# Tuning an antibody Fv against SUKH-1

The target is the SMI1/KNR4 family protein SUKH-1 from Janthinobacterium.

Target sequence: MRLAPVIAAVAPYWRASPGATPASLAAIEQAMGLPLPPDLHDFLCWSDGGAGDVDGQSLSLWPARELVALNGAYQLQRYLGGQCLGIGSDGGPLCLLLDYRAGATPALAYVNFGDLDPAEVRVIAPAFGEGMALLAAGLRLD

Starting heavy chain (HC) and light chain (LC), each numbered sequentially: VH: QVQLVQSGAEVKKPGASVKVSCKASGYDFTLYFTHWVRQAPGQGLEWMGYIFSYDGITKYNEKFRGKATMTSDTSASTAYMELSSLRSDDTAVYYCARQDPDSMAFLYWGQGTTVTVSS VL: DIVMTQSPSTLSASVGDRVTITCKASQDIKKYLAWYQQKPGKAPKLLISDASNLQSGVPSRFSGSGSGTEFTLTISSLQPDDFATYFCQQDRYMSLTFGQGTKLEIK

Predicted starting complex, target first:
Amino acid sequence: MRLAPVIAAVAPYWRASPGATPASLAAIEQAMGLPLPPDLHDFLCWSDGGAGDVDGQSLSLWPARELVALNGAYQLQRYLGGQCLGIGSDGGPLCLLLDYRAGATPALAYVNFGDLDPAEVRVIAPAFGEGMALLAAGLRLD
Amino acid sequence: QVQLVQSGAEVKKPGASVKVSCKASGYDFTLYFTHWVRQAPGQGLEWMGYIFSYDGITKYNEKFRGKATMTSDTSASTAYMELSSLRSDDTAVYYCARQDPDSMAFLYWGQGTTVTVSS
Amino acid sequence: DIVMTQSPSTLSASVGDRVTITCKASQDIKKYLAWYQQKPGKAPKLLISDASNLQSGVPSRFSGSGSGTEFTLTISSLQPDDFATYFCQQDRYMSLTFGQGTKLEIK
Repeated sequence: MRLAPVIAAVAPYWRASPGATPASLAAIEQAMGLPLPPDLHDFLCWSDGGAGDVDGQSLSLWPARELVALNGAYQLQRYLGGQCLGIGSDGGPLCLLLDYRAGATPALAYVNFGDLDPAEVRVIAPAFGEGMALLAAGLRLD
Repeated sequence: QVQLVQSGAEVKKPGASVKVSCKASGYDFTLYFTHWVRQAPGQGLEWMGYIFSYDGITKYNEKFRGKATMTSDTSASTAYMELSSLRSDDTAVYYCARQDPDSMAFLYWGQGTTVTVSS
Repeated sequence: DIVMTQSPSTLSASVGDRVTITCKASQDIKKYLAWYQQKPGKAPKLLISDASNLQSGVPSRFSGSGSGTEFTLTISSLQPDDFATYFCQQDRYMSLTFGQGTKLEIK
């Protein structure tokens, strides 16, 4: 099995967990009505969530089994609409999310948990893998 | 059955501190926000802030920043709110509350903890 | 912060009356408005979320309406159990704010 480029870029900084099952990922797609992009799918099969730190900037991704419940806890779809999926945080005020508003291939983006508004969503990169690689290279949020 | 049970009433002198507890049961404590709400005698409700025990993230009403400190103990399913440098105008009933599953409104409330600050 | 203003501050009414309580927001909060009932010595009880969504177990004589900056709680036929204080609350922003309350008293 070959690791996706995003895994190679992130792995030096990542505290990984055992991978998610394809069945658990399909359950998210059914519950949320959104397809997971292949790069996130492969990442979660490698590490079911996890956390990393690059130069003092913390990042975490939520495990598949909690992802639907955490989107509910933060009310993300209630505020941002059904074209988004929260996937993690910076351990502070920022939510990491997939932004599907531009099309079926969602961007990696972030928004402040305190002001959940579609206009406040900021794009990191056009795809999950690209965005995670930028963060691993030291891109600072906000 | 969702339940929030708060610690008992407190009588304190000015300058002291108090720590109110809110023990949760009947749900996964890590997946819901715990909010704190103040009600001074004969007055309305004031939102003080929240803690999300999943990641420890807090948000405070700026009026209470530096006065209130919110923490949680996930293994005990308990949220805490500490009030420091108490003054007589901190006399109030303090509630913990849990959000509704479908909004950020408060569906479940603790019974309230009366804090009385007198010299 | 969003200021929530309720009117009237006190309302006197008789059993069987139709009553209306108004809540105004200082800026657009879309539908993100809740209503609570509070009786003396008790914690508030959630009645309505998202302006108009009646909570399970709340009598159907309660209804809510409005969006943007103006919201209304209506009790269609007042019952003895309905004499209490009512609060609105916005949850558009996570710096949550309550209205000052409307005390509903028996006439």

All structures and outcomes described here are computed predictions, and none has been measured.

## The contacts around target Gln75, Arg78 and Tyr79

When LC Tyr32Phe is introduced into the starting design, predicted binding holds about steady. In CDR-L1, the tyrosine lies against target Arg78 and Tyr79 and hydrogen-bonds to the Arg78 backbone. Phenylalanine gives up that bond but keeps the ring contacts, which suggests that the hydroxyl adds little. The starting design remains the running best.

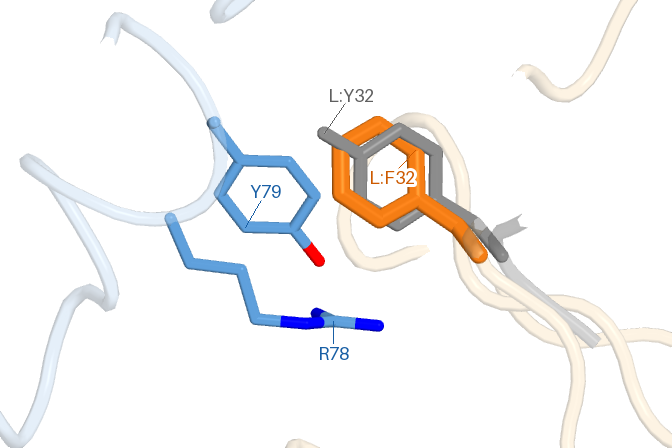
LC Tyr32Phe beside target Arg78 and Tyr79, with the old side chain in gray, the new one in orange and target residues in blue. The close-ups each come from a single predicted structure, whose polar contacts are dashed; the description keeps to bonds found in a majority of the models.

Combining HC Tyr32Phe, HC Gln99Asn and LC Tyr32Phe leaves the Fv a stronger predicted binder. HC residue 32 has no stable contact in either form, and LC Phe32 again rests against target Arg78 and Tyr79. In CDR-H3, the shorter Asn99 loses glutamine's hydrogen bond to the backbone of target Ala73 and only grazes Gln75. Elsewhere, HC Leu31 gains contact with target Ala73, while HC Pro101 loses its backbone hydrogen bond to target Gln75. These contacts do not readily explain the gain. All three changes carry forward as the running best.

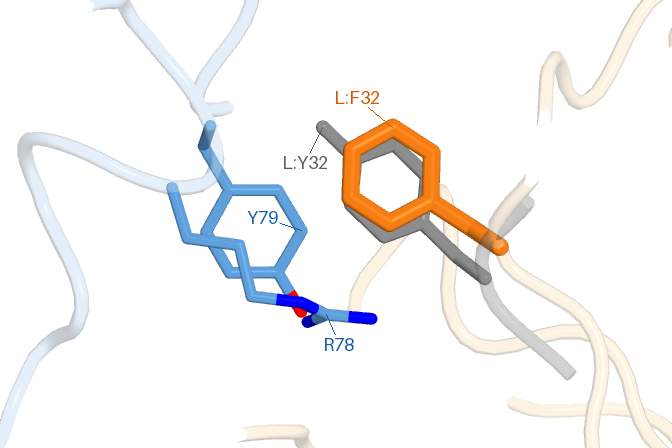
LC Tyr32Phe in the combined design, with target Arg78 and Tyr79.

The next design carries HC Met104Thr. It is predicted to bind far more weakly than the running best. This CDR-H3 methionine nestles against target Gln75 and Tyr79, whereas threonine hydrogen-bonds to Arg78 and Tyr79. HC Leu31 also loses target Ala73. Neither a new salt bridge from LC Lys30 to target Asp117 nor a contact from HC Ser103 to target Arg78 compensates. A long, flexible, nonpolar side chain probably fills this space better than a short, branched, polar one. HC Met104 stays.

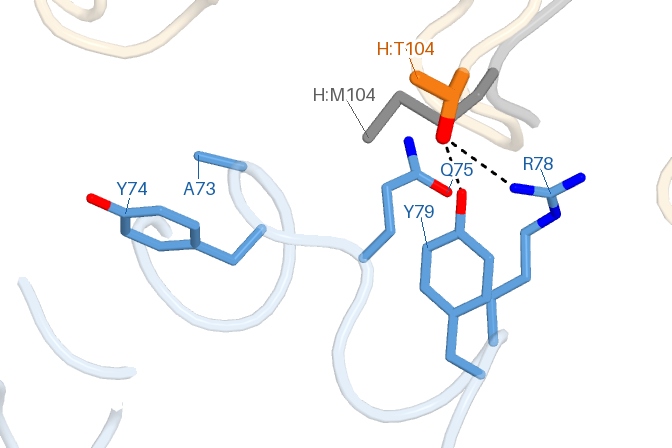
HC Met104Thr among target Ala73, Tyr74, Gln75, Arg78 and Tyr79.

## The rim of the interface

With HC Asp28Thr introduced into the running best, modelled binding is essentially unchanged. Neither residue at this CDR-H1 position makes lasting contact with the target, so removing the charge has no obvious interaction to disturb. The change is not kept.

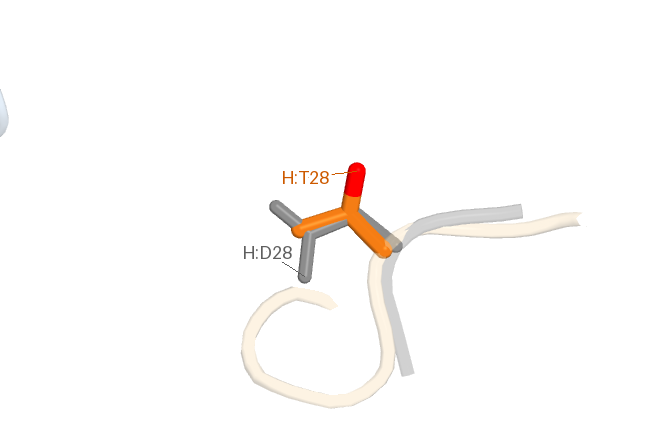
HC Asp28Thr, with no target residue near enough to draw.

HC Pro101Glu and LC Lys31Asn together make the Fv a stronger binder in the model. HC residue 101 only brushes target Gln75 before and after, and LC residue 31 has no stable contact either way. The new interactions appear elsewhere: HC Asp102 makes a backbone hydrogen bond with target Arg78, and LC Met94 meets target Tyr79. Replacing a rigid proline may let CDR-H3 settle differently, but neither change is tested alone. This design becomes the running best.

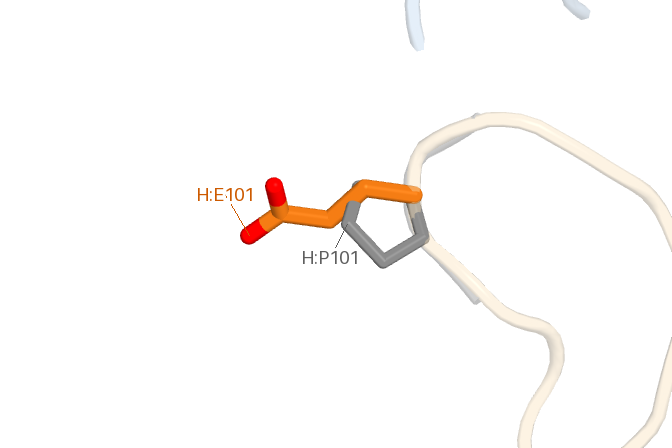
HC Pro101Glu, with no target residue within drawing range.

## CDR-H1, CDR-H2 and the surface around target Tyr74

Next come HC Asp55Tyr, HC Asp100His and HC Asp102Ala. This design is expected to bind far more weakly than the running best. In CDR-H2, Asp55 hydrogen-bonds to target Tyr74. The bulkier tyrosine instead bonds to target Trp62 and leans on Ser89, while HC Phe52 loses contact with target Leu70. HC residues 100 and 102 keep their backbone hydrogen bonds to target Gln75 and Arg78, respectively. The lost Tyr74 bond is a plausible cause, though the design also removes three negative charges at once. The changes are dropped.

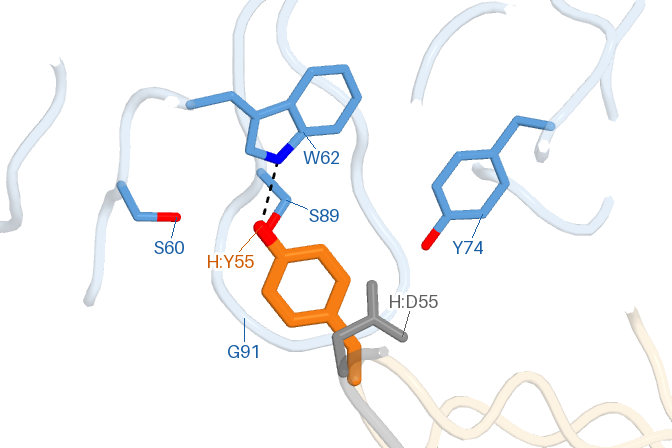
HC Asp55Tyr with target Trp62, Tyr74, Ser89 and their neighbors.

When HC Leu31Asn and HC Asp55Ile enter the running best, predicted binding declines sharply. HC Leu31 covers target Ala69 and Ala73, a small nonpolar patch on a helix, whereas asparagine scarcely reaches Ala73. Isoleucine's side chain cannot reproduce the aspartate's hydrogen bond and only skims target Tyr74 and Ser89. The backbone bond between HC Asp102 and target Arg78 disappears too. Each change seems to remove well-matched chemistry, and neither is kept.

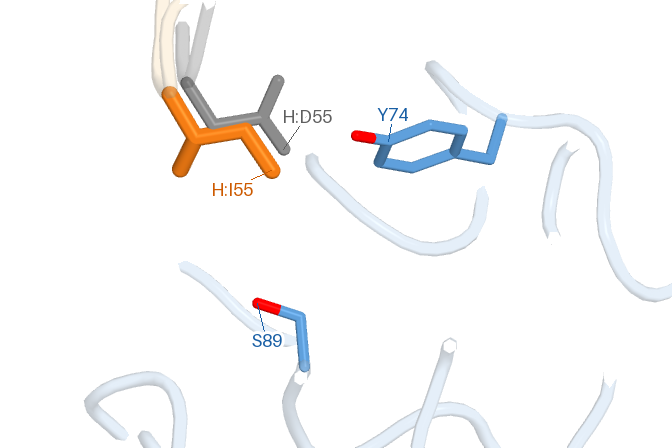
HC Asp55Ile beside target Tyr74 and Ser89.

HC Asp55Pro, LC Asp91Phe and LC Tyr93Arg leave the Fv a much weaker predicted binder. Proline loses the hydrogen bond to target Tyr74 and makes only glancing contact with Gly91. In CDR-L3, Phe91 retains the backbone hydrogen bond to target Tyr79 but forfeits the salt bridge with Arg78. LC Met94 loses target Tyr79, and HC Ile57 moves from target Gly92 to Tyr74.

There are gains as well: LC Arg93 forms a salt bridge with target Asp115, which the tyrosine only brushed, and HC Tyr54 adds a backbone hydrogen bond with target Tyr74. These apparently cannot replace what the two aspartates provide, and the running best stands.

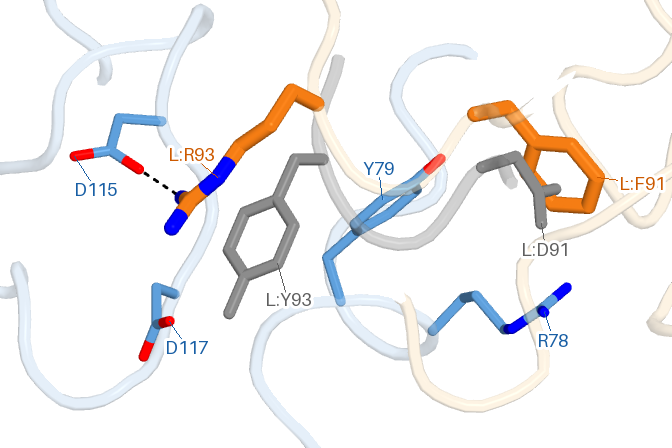
LC Asp91Phe and LC Tyr93Arg with target Arg78, Tyr79, Asp115 and Asp117.

HC Phe52Trp is evaluated alone. This design is computed to bind far more weakly than the running best. Both rings sit against target Leu70, Ala73 and Tyr74. With tryptophan, however, HC Leu31 loses target Ala69 and Ala73, and HC Ile57 loses target Gly92. The larger ring may hold its neighbors away from the surface, so even an aromatic swap that preserves its own contacts can be costly. HC Phe52 stays.

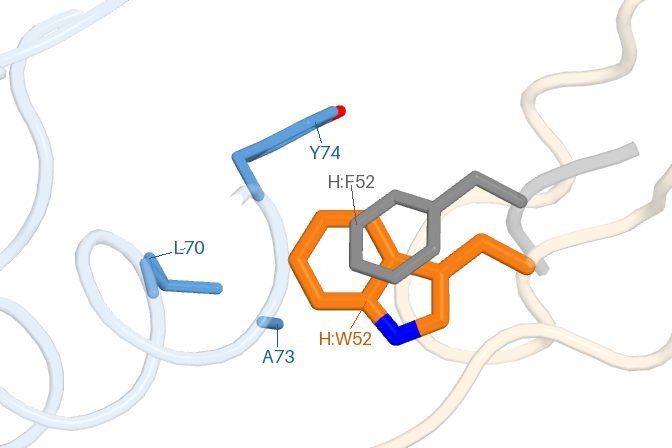
HC Phe52Trp with target Leu70, Ala73 and Tyr74.

When HC Phe33Tyr is introduced, predicted binding improves. This CDR-H1 ring lies against target Tyr74 in both forms, and the added hydroxyl shows no hydrogen bond to the target. Some contacts even lapse: HC Leu31 with target Ala69, HC Phe52 with target Leu70, and HC Met104 with target Tyr79. The gain belongs to this single change, although the contacts do not explain it. HC Tyr33 joins the running best.

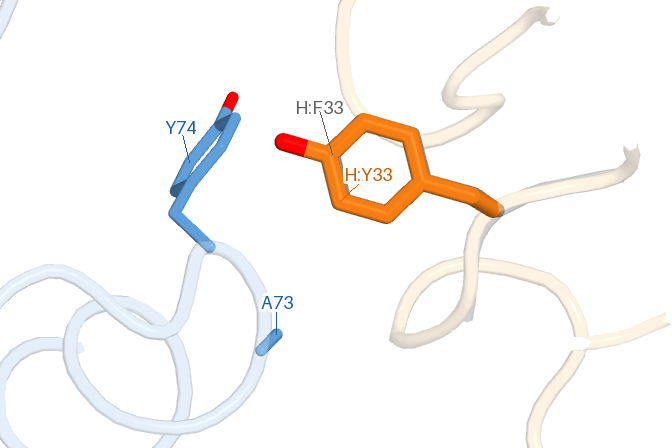
HC Phe33Tyr beside target Ala73 and Tyr74.

## Across the site, from target Glu66 to Tyr79

HC Tyr54Val with LC Met94Val yields a far weaker binder in the model. HC Tyr54 hydrogen-bonds to target Glu66 and rests on Leu70, while valine keeps only the Leu70 contact. LC Met94 spans target Tyr79 and Gly114, while valine hardly reaches Gly114. Both positions probably need more reach than valine offers, though their shares of the loss cannot be separated. Neither change is kept.

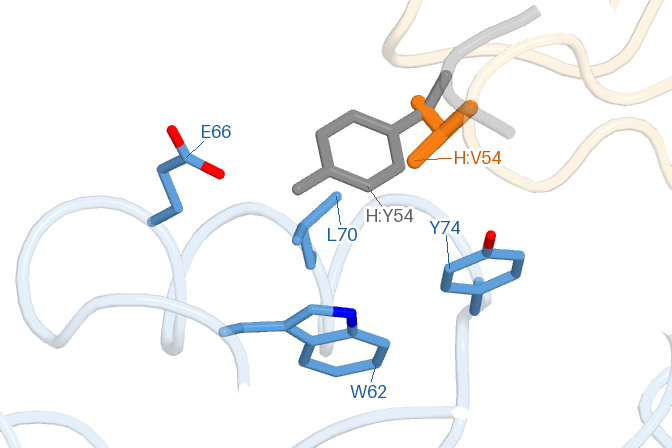
HC Tyr54Val with target Trp62, Glu66, Leu70 and Tyr74.

The next design carries only LC Asp91Trp. It is predicted to bind much more weakly than the running best. The aspartate makes a salt bridge with target Arg78 and a backbone hydrogen bond with Tyr79. Tryptophan holds no stable contact, and the Fv shifts its position on the target. Lost charge and added bulk probably both disrupt the fit, so LC Asp91 stays.

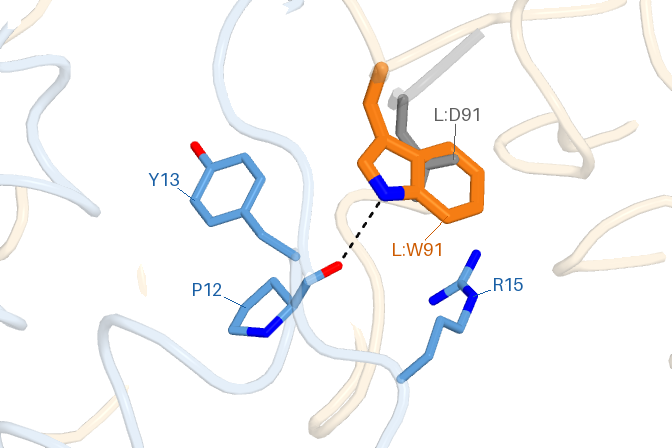
LC Asp91Trp, with the old binder overlaid on the new pose and target Pro12, Tyr13 and Arg15 drawn.

When HC Tyr33Leu, HC Asp100Leu and LC Phe32Met are introduced, expected binding declines. Each position keeps its target partners: Tyr74 for HC Leu33, Gln75 through a backbone bond for HC Leu100, and Arg78 and Tyr79 for LC Met32. HC Leu31 loses target Ala73, while HC Phe52, Tyr54 and Met104 gain contact with target Leu70, Glu66 and Tyr79, respectively. The contacts offer no clear explanation. Flat rings may match the target's tyrosines and arginine better than aliphatic chains do, or the lost charge may matter. The running best is retained.

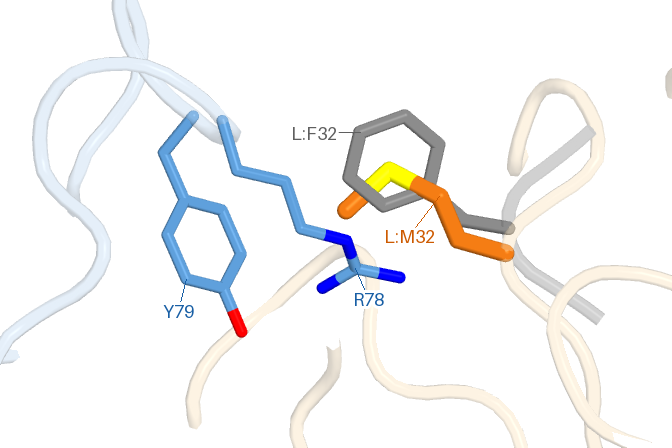
LC Phe32Met beside target Arg78 and Tyr79.

HC Tyr33Phe, HC Met104Asp and LC Asp91Gln leave the Fv a far weaker predicted binder. HC Phe33 still meets target Tyr74 but undoes an earlier gain. HC Asp104 keeps contact with target Gln75 and adds hydrogen bonds to it and Tyr79, yet drawing a charge out of water may cost more than those bonds repay. Neutral LC Gln91 keeps the backbone bond to target Tyr79 without the Arg78 salt bridge. HC Lys59 also loses its hold on target Gly114, although other CDR-H2 residues gain contacts. Any of the changes could contribute, and none is carried forward.

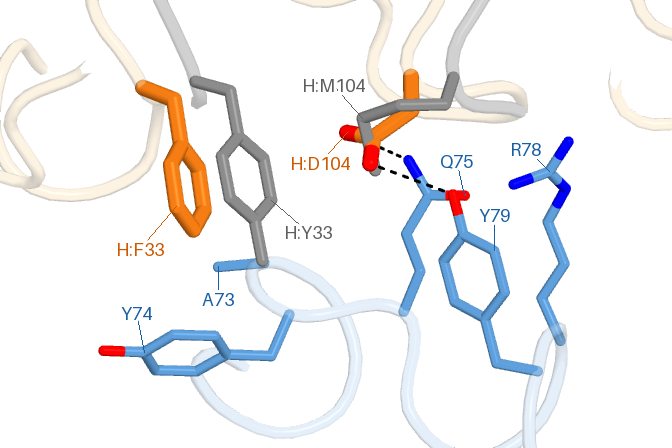
HC Met104Asp and HC Tyr33Phe with target Ala73, Tyr74, Gln75, Arg78 and Tyr79.

HC Tyr54Phe, HC Asp55Ile and HC Ser103Asp are evaluated together. This design is predicted to bind far more weakly than the running best. HC Phe54 stays against target Leu70 but lacks the hydroxyl to bond with Glu66. HC Ile55 trades the hydrogen bond to target Tyr74 for faint contacts with Tyr74, Ser89, Gly92 and Phe113. HC Asp103 preserves the backbone bond to target Gln75 and adds contact with Arg78. The missing CDR-H2 hydrogen bonds are a likely cause, and the changes are discarded.

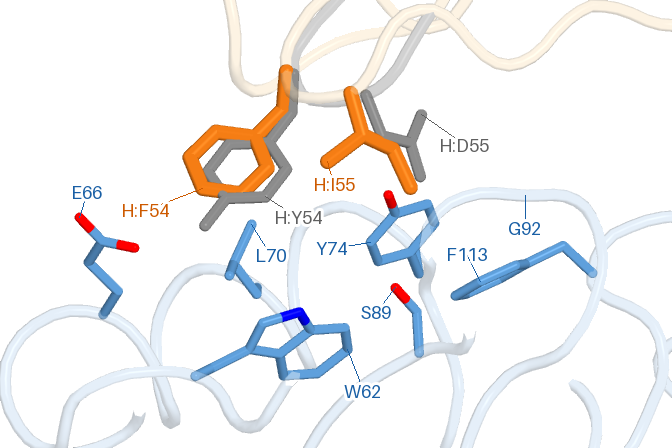
HC Tyr54Phe and HC Asp55Ile with target residues including Glu66, Leu70, Tyr74 and Ser89.

## The whole interface

The overall best design carries HC Tyr32Phe, Phe33Tyr, Gln99Asn and Pro101Glu, along with LC Lys31Asn and Tyr32Phe. It is predicted to bind far better than the starting design, and its interface is modelled with confidence.

Its sequence: VH: QVQLVQSGAEVKKPGASVKVSCKASGYDFTLFYTHWVRQAPGQGLEWMGYIFSYDGITKYNEKFRGKATMTSDTSASTAYMELSSLRSDDTAVYYCARNDEDSMAFLYWGQGTTVTVSS VL: DIVMTQSPSTLSASVGDRVTITCKASQDIKNFLAWYQQKPGKAPKLLISDASNLQSGVPSRFSGSGSGTEFTLTISSLQPDDFATYFCQQDRYMSLTFGQGTKLEIK

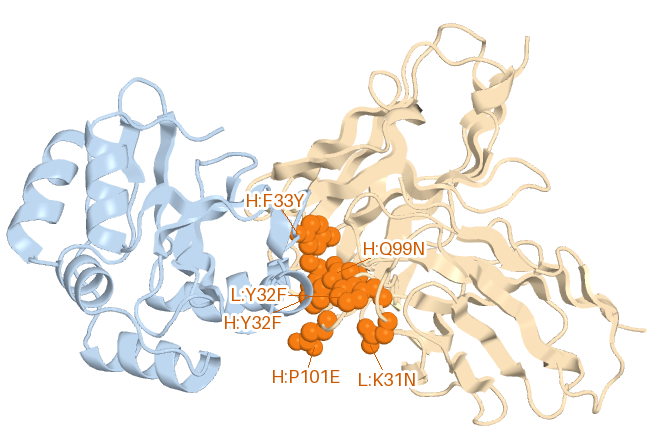
The whole final complex, with the target in pale blue, the binder in pale orange and side chains that differ from the start as orange spheres.

Around target Ala73 and Tyr74, the predictions favor nonpolar and aromatic side chains of the proper size: leucine at HC 31, tyrosine over phenylalanine at HC 33, and phenylalanine over tryptophan at HC 52. They also favor hydrogen bonds from HC Tyr54 to target Glu66 and from HC Asp55 to target Tyr74. Every design replacing either residue fares far worse, though always alongside other changes.

Around target Gln75, Arg78 and Tyr79, the predictions favor methionine at HC 104, aspartate at LC 91 and, more tentatively, a ring at LC 32 and methionine at LC 94. CDR-H3 adds backbone hydrogen bonds that survive side-chain changes. LC Asp50 pairs with target Arg78, LC Arg92 with target Asp117, and HC Lys59 with the backbone of target Gly114, but these positions are never varied.

The predictions argue against extra bulk at HC 52, short polar residues at HC 104, and loss of the Arg78 salt bridge or the CDR-H2 hydrogen bonds, even in exchange for new contacts. They favor keeping those interactions intact while making modest changes beside them and along the rim.